Student: The target is an OmpR/PhoB-type domain-containing protein from Vibrio, possibly just one domain of it: MNNEIYLGDLTLDTETRNITNKQGNKIHLRPHLFAVLCLLLENPGQPVPRKDIVSVCWDNQPMPTQALTNVVYYLRNVFIRLRVSNIKIVTIPRYGYTLFIIPNTDERDRLASEKHPKASTQQLSSAHSGE

The starting binder is this nanobody: DVQLVESGGGLVQPGGSLRLSCAASGDTSRIIRMGWYRQAPGKQRELVATISVAGFIKYADSVKGRFTISRDNAKNTVYLQMNSLRPEDTAVYYCNAHAINLPPGAVDYWGQGTLVTVSS

The predicted pose of the binder on its target:
């Protein structure tokens, strides 16, 4: 697997756990932030139950009652600080969380006319914000 | 697109070992999980082992303790060390790569498969 994962406007370095925007601004993710982000990325657009996130990311170890909620809060803050709007984590009440990756307008138009996954990354410099 | 090339299959006696390799090439920058599935004649393809970019590892119950998945990120390669092989492990083994595709979500890529035969 590649050490760098491209996520639209972001690059995730899996060795260092650094997340970098297209301007080169970099934030280091503590282990649980990295683990939860990666788990949600495995299931884009699919709700992941809280119990599954806790089981995988905390390895069934004891944890504070609000630890997952706090990790999600900090991850959302990371996206705000990096000025990235094409990745969103949505709370599904009483169930869990869903991560969405939203193409910008240029990527959406290209995807509608093409069927290649790699076409989704060439428009990272677009000024259009995703939802 | 992503291309996956498996190697390391063959004929082996019960109790023997094999090491499978899967090299990924092409647009690998969106791959978030790789792994191995297998399909025996007359059966559906089943998960054997997976490893994610975060290091999450999953095994089928039937192979726990005998098989080990590992990775070399510099080579874009995953390995399956198969020890204590049994006739029931006979199958075509497929490499899978699970990659992020912008909406509607993710896409799976598959290799051509490598045959593992465990027989006396």
């Amino acid at each position: 697997m590649n050490n760098e994962i491209y996520l639209g406007d972001l690059t995730l370095d899996t060795e260092t756990r650094n997340i970098t925007n297209k301007q080169g601004n970099k934030i280091h993710l503590r282990p649980h932030l990295f683990a939860v982000l990666c788990l949600l990325l495995e299931n884009p657009g699919q709700p992941v139950p809280r119990k599954d996130i806790v089981s995988v990311c905390w390895d069934n170890q004891p944890m504070p009652t609000q630890a997952l909620t706090n990790v999600v809060y900090y991850l959302r803050n990371v996206f705000i600080r990096l000025r990235v709007s094409n990745i969103k984590i949505v709370t599904i009440p009483r169930y869990g969380y869903t991560l969405f990756i939203i193409p910008n307008t240029d990527e959406r138009d290209r995807l509608a006319s093409e069927k290649h996954p790699k076409a989704s990354t060439q428009q990272l410099s677009s000024a259009h914000s995703g939802e | 697109d992503v291309q996956l090339v498996e190697s390391g299959g063959g004929l082996v006696q019960p109790g023997g070992s094999l090491r499978l390799s899967c090299a990924a090439s092409g647009d690998t920058s969106r791959i978030i999980r790789m792994g191995w599935y297998r399909q025996a004649p007359g059966k559906q393809r089943e998960l054997v082992a997976t490893i994610s970019v975060a290091g999450f590892i999953k095994y089928a119950d039937s192979v726990k303790g005998r098989f080990t998945i590992s990775r070399d990120n510099a080579k874009n390669t995953v390995y399956l060390q198969m020890n204590s092989l049994r006739p029931e492990d006979t199958a075509v083994y497929y490499c899978n790569a699970h990659a992020i595709n912008l909406p509607p979500g993710a896409v799976d890529y598959w290799g051509q498969g490598t045959l593992v035969t465990v027989s006396s």

How does it sit?

Tutor: Every structure and binding outcome here comes from prediction, and none has been measured. Numbering runs sequentially along each chain, without an antibody scheme.

In CDR1, Ser29 forms a backbone hydrogen bond with the target's Tyr6, Ile32 lies against Leu41 and Glu42, and Arg33 makes a salt bridge to Glu42. CDR2 covers a helical patch around the target's Cys38, while CDR3 reaches its Glu42, Ile101 and Pro103. Framework residues help hold the target's N-terminus.

Student: What does the swap S29G do in CDR1?

Tutor: It is predicted to bind better and becomes the baseline. Serine rests against the target's Tyr6, whereas glycine keeps only the backbone hydrogen bond to that strand residue. Glycine's flexibility may ease the pairing, but the contacts alone don't explain the gain.

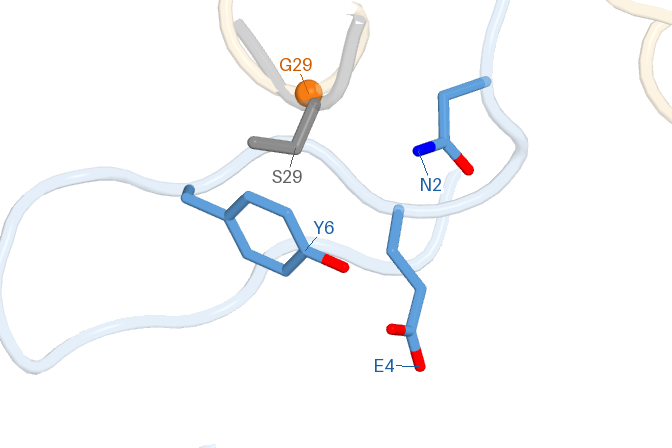
S29G near the target's Asn2, Glu4 and Tyr6, with the old side chain gray, the new one orange and target residues blue. These views use one predicted model apiece and draw its polar contacts as dashes; the description keeps to bonds found in a majority of the models.

Student: What about S52L+A106G?

Tutor: This candidate is predicted to bind far worse, so it is dropped. Ser52 in CDR2 grazes the target's Met1 and Glu42, and Ala106 in CDR3 sits against its Pro44. Afterwards, the binder has no reliable placement. Leucine might crowd the interface or glycine might loosen the loop, but their effects can't be separated.

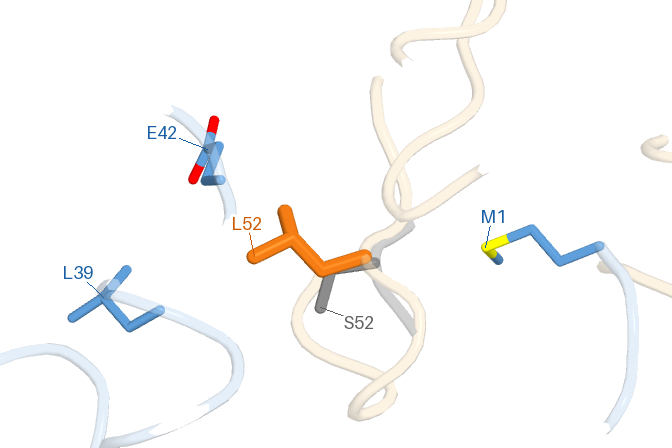
S52L with the target's Met1, Leu39 and Glu42.

Student: And L102I+P104I, both in CDR3?

Tutor: The predicted effect is positive, and both join the baseline. Ile102 touches the target's Ile101, as leucine does. Pro104 skims the target's Ile101 and Pro103, while Ile104 makes no lasting contact. Elsewhere, the binder's Thr28 gains a hydrogen bond to Asn2. The loop may settle differently, though neither swap can take the credit alone.

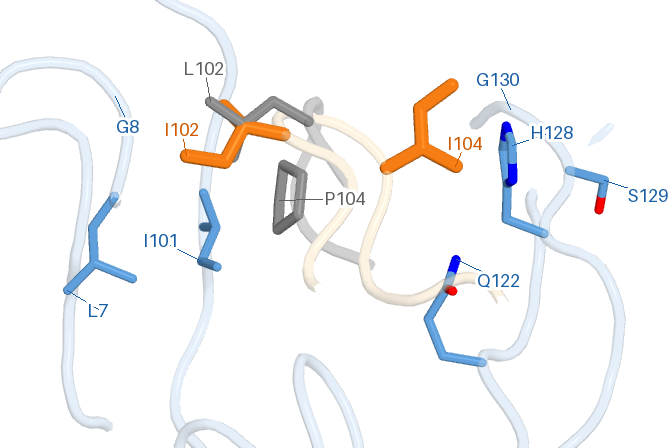
L102I+P104I near the target's Leu7, Gly8 and Ile101, with the old binder laid onto the new pose.

Student: How does F56I fare in CDR2?

Tutor: It is predicted to bind worse, so Phe56 stays. The ring spans the target's Ala35, Leu39 and Val56, but isoleucine reaches only Val56. The binder repositions, with new CDR3 contacts to Glu42 and Pro44. This helical patch seems to need a broader hydrophobic side chain than isoleucine.

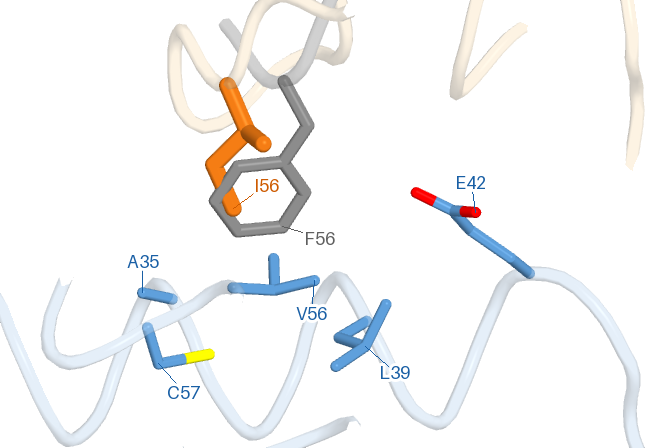
F56I beside the target's Ala35, Leu39 and Val56.

Student: What happens with P103Y in CDR3?

Tutor: The predicted effect is negative, and the baseline stands. The binder's Pro103 rests on the target's own Pro103. Tyrosine keeps that contact and adds the target's Arg108, but the binder moves. Proline's restraint on the loop may be worth more than the added surface.

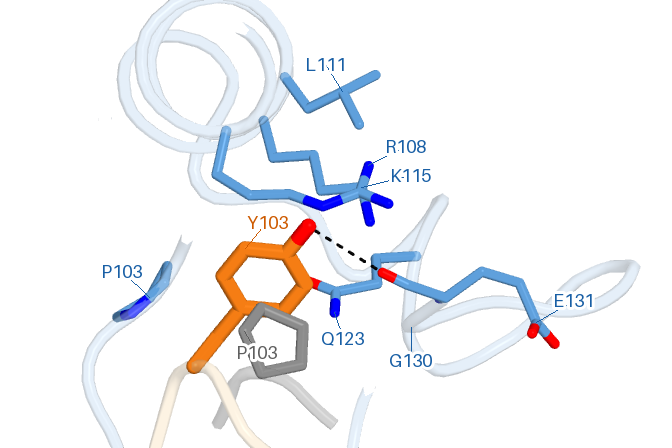
P103Y with the target's Pro103, Arg108 and Leu111.

Student: And P103R at the same position?

Tutor: This too is predicted to bind worse and is set aside. Arginine trades the proline contact for a salt bridge with the target's Glu107, but comes near the like charge of Arg110. The binder shifts, and its Asn73 loses a hydrogen bond to Asn3. Repulsion may contribute, although losing proline is what both swaps share.

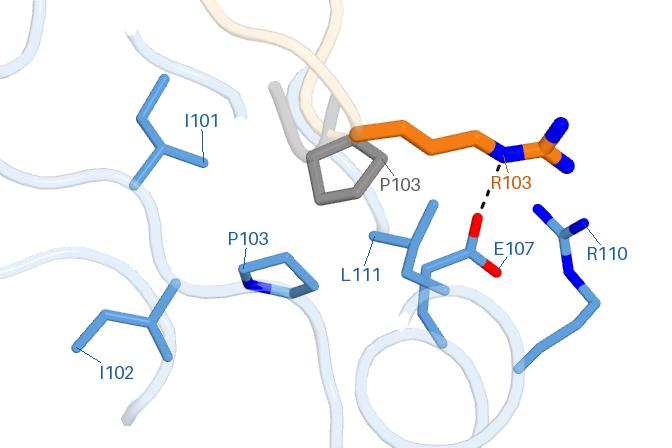
P103R near the target's Pro103, Glu107 and Arg110.

Student: What does H98R do in CDR3?

Tutor: Predicted binding is about the same, so His98 remains. Both residues hydrogen-bond to the backbone of the target's Glu42. Arginine adds a bond to Asn43, while the binder's Thr28 loses its bond to Asn2, and these changes may offset each other.

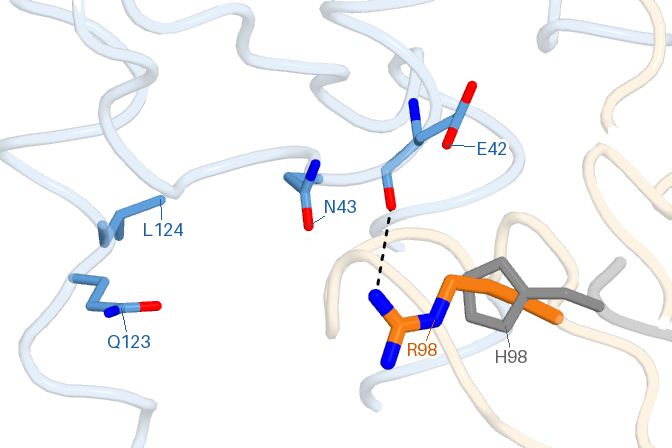
H98R beside the target's Glu42 and Asn43.

Student: How about I32M in CDR1?

Tutor: The candidate is predicted to bind better and becomes the baseline. By this stage Ile32 touches only the target's Glu42, while methionine reaches Ile5, Cys38 and Leu41 as well. Its longer, flexible, unbranched side chain probably fills the hydrophobic space between strand and helix more fully.

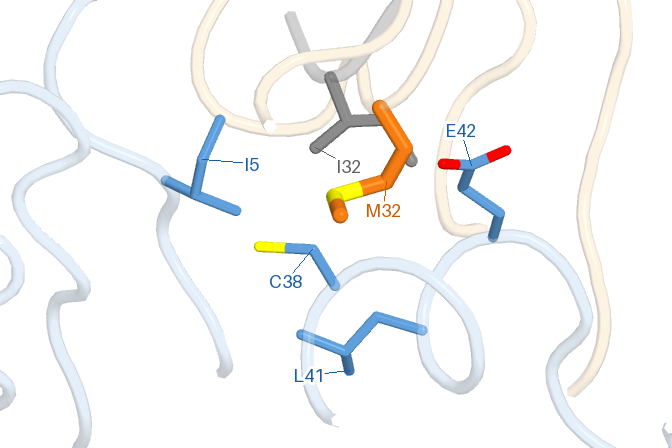
I32M among the target's Ile5, Cys38, Leu41 and Glu42.

Student: What does P103Y do with Met32 in place?

Tutor: The predicted effect is again negative, and proline stays. Tyrosine touches the target's Pro103, just as proline does. The binder's Ala54 gains contact with Phe34, and its Ile100 exchanges the target's Ile101 for Pro44. This again suggests that proline helps arrange CDR3.

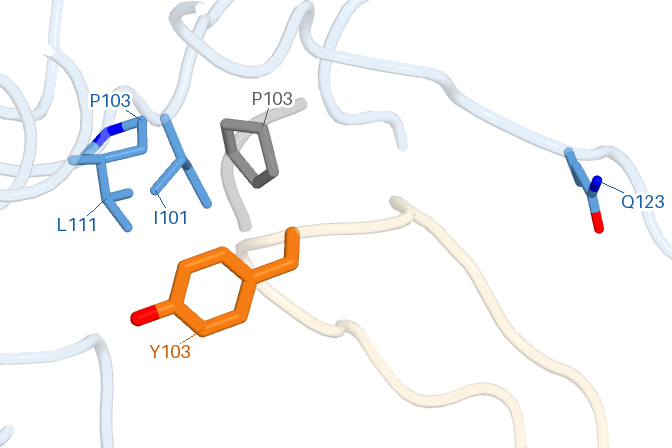
P103Y near the target's Ile101, Pro103 and Leu111.

Student: And I31L in CDR1?

Tutor: It is predicted to bind worse and isn't kept. Ile31 nestles against the target's Met1, whereas leucine only brushes Met1 and Ile5. The two are equally large and similarly hydrophobic, so the position of the branch probably decides the fit.

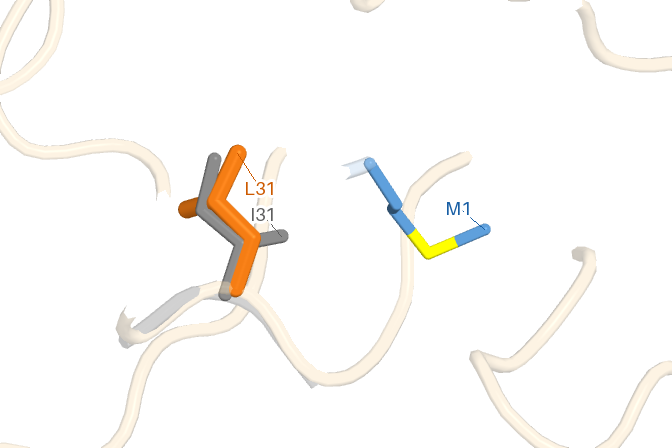
I31L beside the target's Met1.

Student: What about I102N in CDR3?

Tutor: No real change in binding is predicted, so Ile102 stays. In this baseline it only skims the target's Gly8, Ile101, Pro103 and Glu107, and asparagine keeps a faint touch on Glu107. Such a peripheral position apparently tolerates a polar residue.

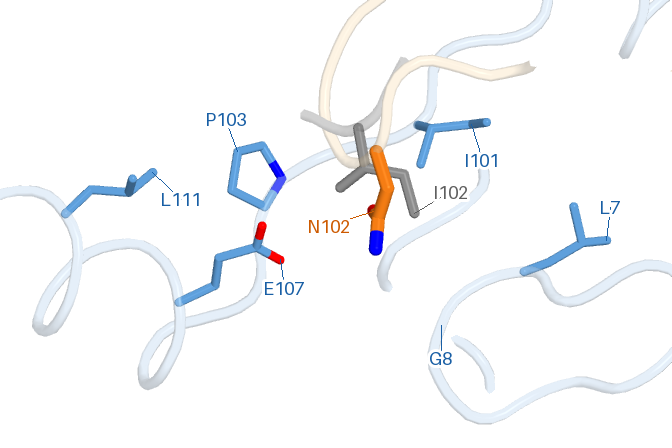
I102N near the target's Gly8, Ile101, Pro103 and Glu107.

Student: And the pair I102N+G105N?

Tutor: Together they are predicted to bind worse, and neither is adopted. Asn102 keeps none of isoleucine's light contacts. Gly105 grazes the target's Pro44, and Asn105 grazes Pro44 and Gln123. Since I102N alone is neutral, suspicion falls on G105N or the combination, perhaps because the loop needs glycine's backbone freedom.

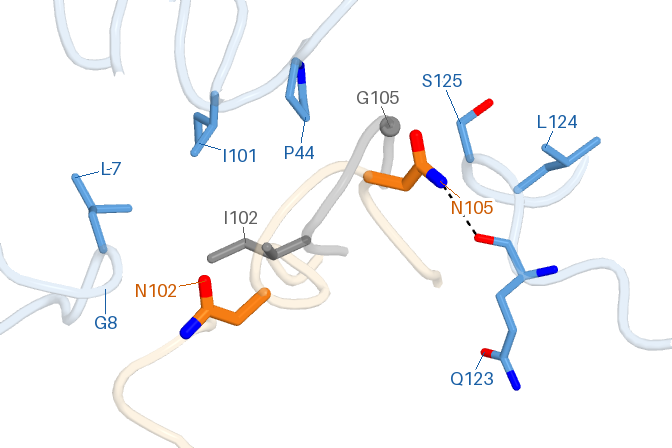
I102N+G105N near the target's Pro44, Ile101 and Gln123.

Student: What does N101G do in that loop?

Tutor: The predicted effect is neutral, leaving the baseline unchanged. Neither asparagine nor glycine holds a contact with the target, so little seems to be at stake. The binder's Ala54 picks up the target's Phe34 without evident benefit.

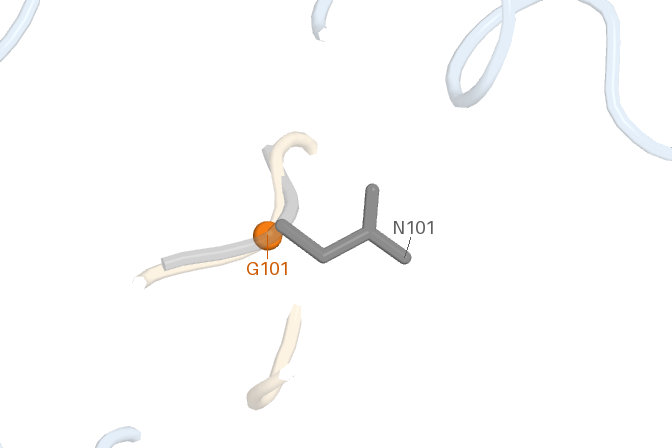
N101G, with no target residue near enough to be drawn.

Student: How does T28I+I31F fare in CDR1?

Tutor: It is predicted to bind worse, so both are discarded. Ile28 touches the target's Asn2 but can't make threonine's side-chain hydrogen bond. Phe31 gives up Met1 and only brushes Ile5. The binder's Ile51 also loses Met1, and Asn76 loses its bond to the Asn2 backbone. The hold on the N-terminus appears to loosen, though either swap could be responsible.

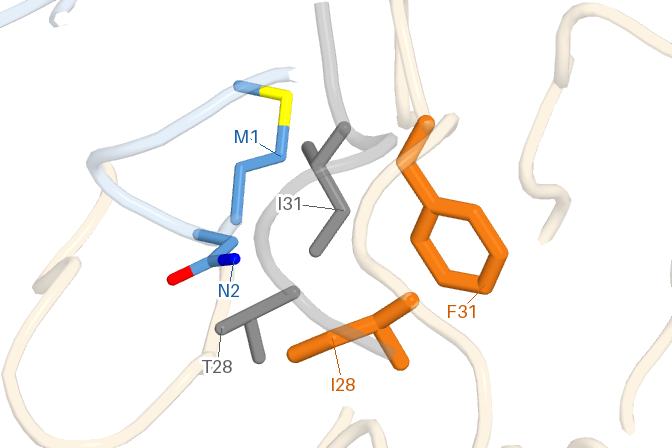
T28I+I31F beside the target's Met1 and Asn2.

Student: What about I100Y in CDR3?

Tutor: The predicted effect is strongly negative, and Ile100 stays. Isoleucine lies against the target's Leu41 and Ile101. Tyrosine keeps Ile101, reaches Leu7 and Pro44, and hydrogen-bonds to the Tyr6 backbone. However, it loses Leu41, and the binder's Ile31 loses Met1. The ring may be too bulky here, although the contacts don't fully explain so large a drop.

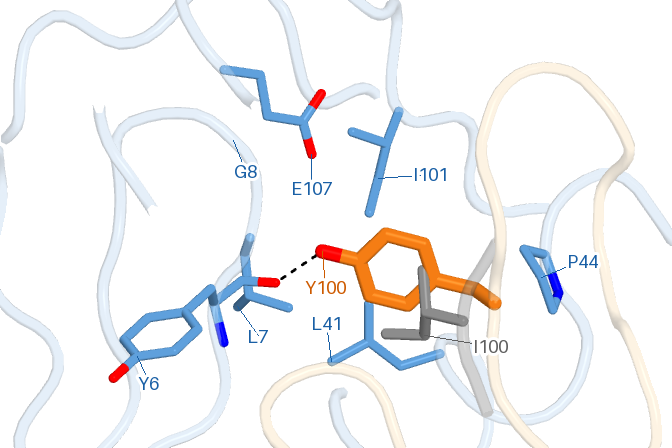
I100Y among the target's Tyr6, Leu7, Leu41, Pro44 and Ile101.

Student: And G29Y in CDR1?

Tutor: It is predicted to bind about equally well, so Gly29 remains. Tyrosine preserves the backbone bond to the target's Tyr6 and lies against Asn2, Glu4 and Tyr6. There is room for a ring, so small size alone can't explain glycine's advantage over serine.

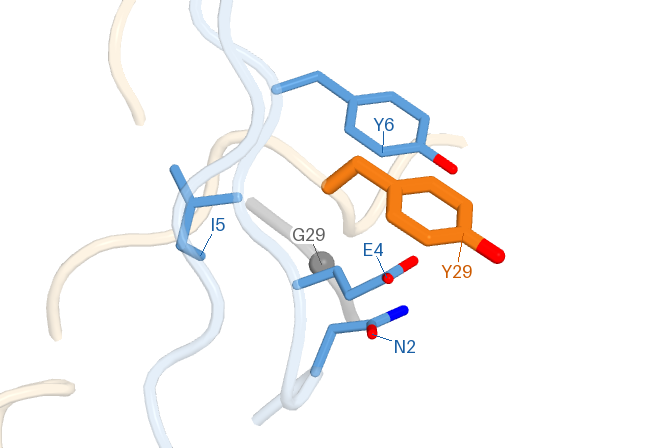
G29Y with the target's Asn2, Glu4 and Tyr6.

Student: What happens with R33F, also in CDR1?

Tutor: Predicted binding hardly changes, and Arg33 is retained. Phenylalanine replaces the salt bridge to the target's Glu42 with packing against Glu42, Ser126 and His128. The binder shifts, Ser52 loses a hydrogen bond to Glu42, and CDR3's contacts rearrange. The salt bridge seems replaceable, perhaps because the new packing compensates.

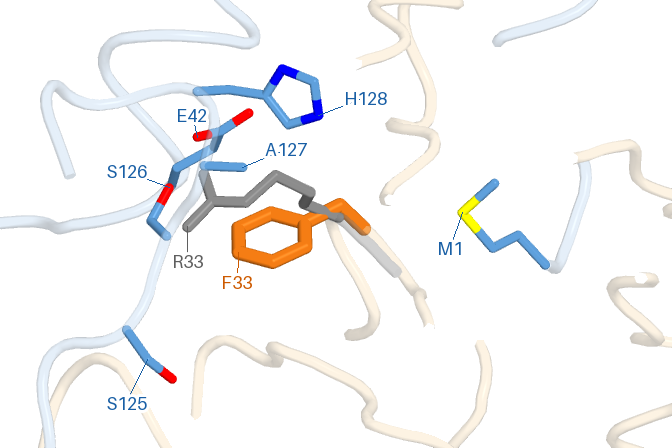
R33F near the target's Glu42, Ser126 and His128.

Student: Which design comes out best overall?

Tutor: The one carrying S29G+I32M+L102I+P104I. It is predicted to bind far better than the start, with a confidently modelled interface, and its sequence is: DVQLVESGGGLVQPGGSLRLSCAASGDTGRIMRMGWYRQAPGKQRELVATISVAGFIKYADSVKGRFTISRDNAKNTVYLQMNSLRPEDTAVYYCNAHAINIPIGAVDYWGQGTLVTVSS

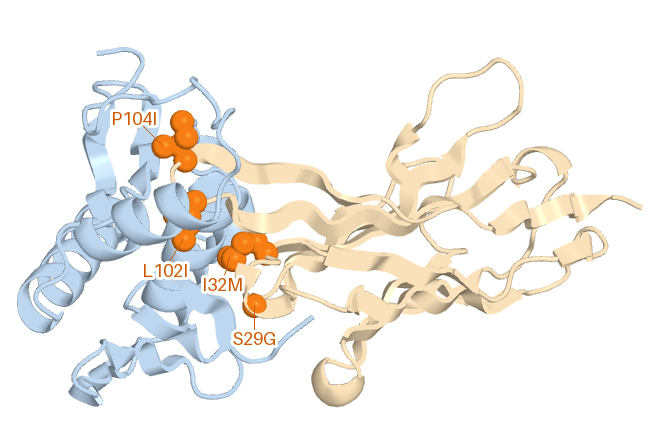
The whole final complex, with the target pale blue, the binder pale orange and side chains that differ from the start as orange spheres.

Student: So what does this target want from a binder?

Tutor: The predictions favor hydrophobic side chains of the right shape. Flexible Met32 reaches the target's Ile5, Cys38 and Leu41, aromatic Phe56 covers Ala35, Leu39 and Val56, and compact Ile100 meets Leu41 and Ile101. The target's Met1 is held by the binder's Ile31, Met34, Ile51 and Val53, together with framework residues.

Around these, they favor backbone pairing from position 29 to the target's Tyr6, with glycine or tyrosine, and hydrogen bonds from Thr28, Asn73 and Asn76 to the N-terminus. Position 98 suits a residue that can bond to the Glu42 backbone. CDR3 does best keeping Pro103 and probably Gly105, while binder positions 33, 101 and 102 show some tolerance.

They argue against shrinking Phe56 to isoleucine, reshaping Ile31, putting tyrosine at 100, replacing the binder's Pro103 or combining S52L with A106G. Extra contacts are no reason to expect tighter binding when they come at the cost of the existing fit.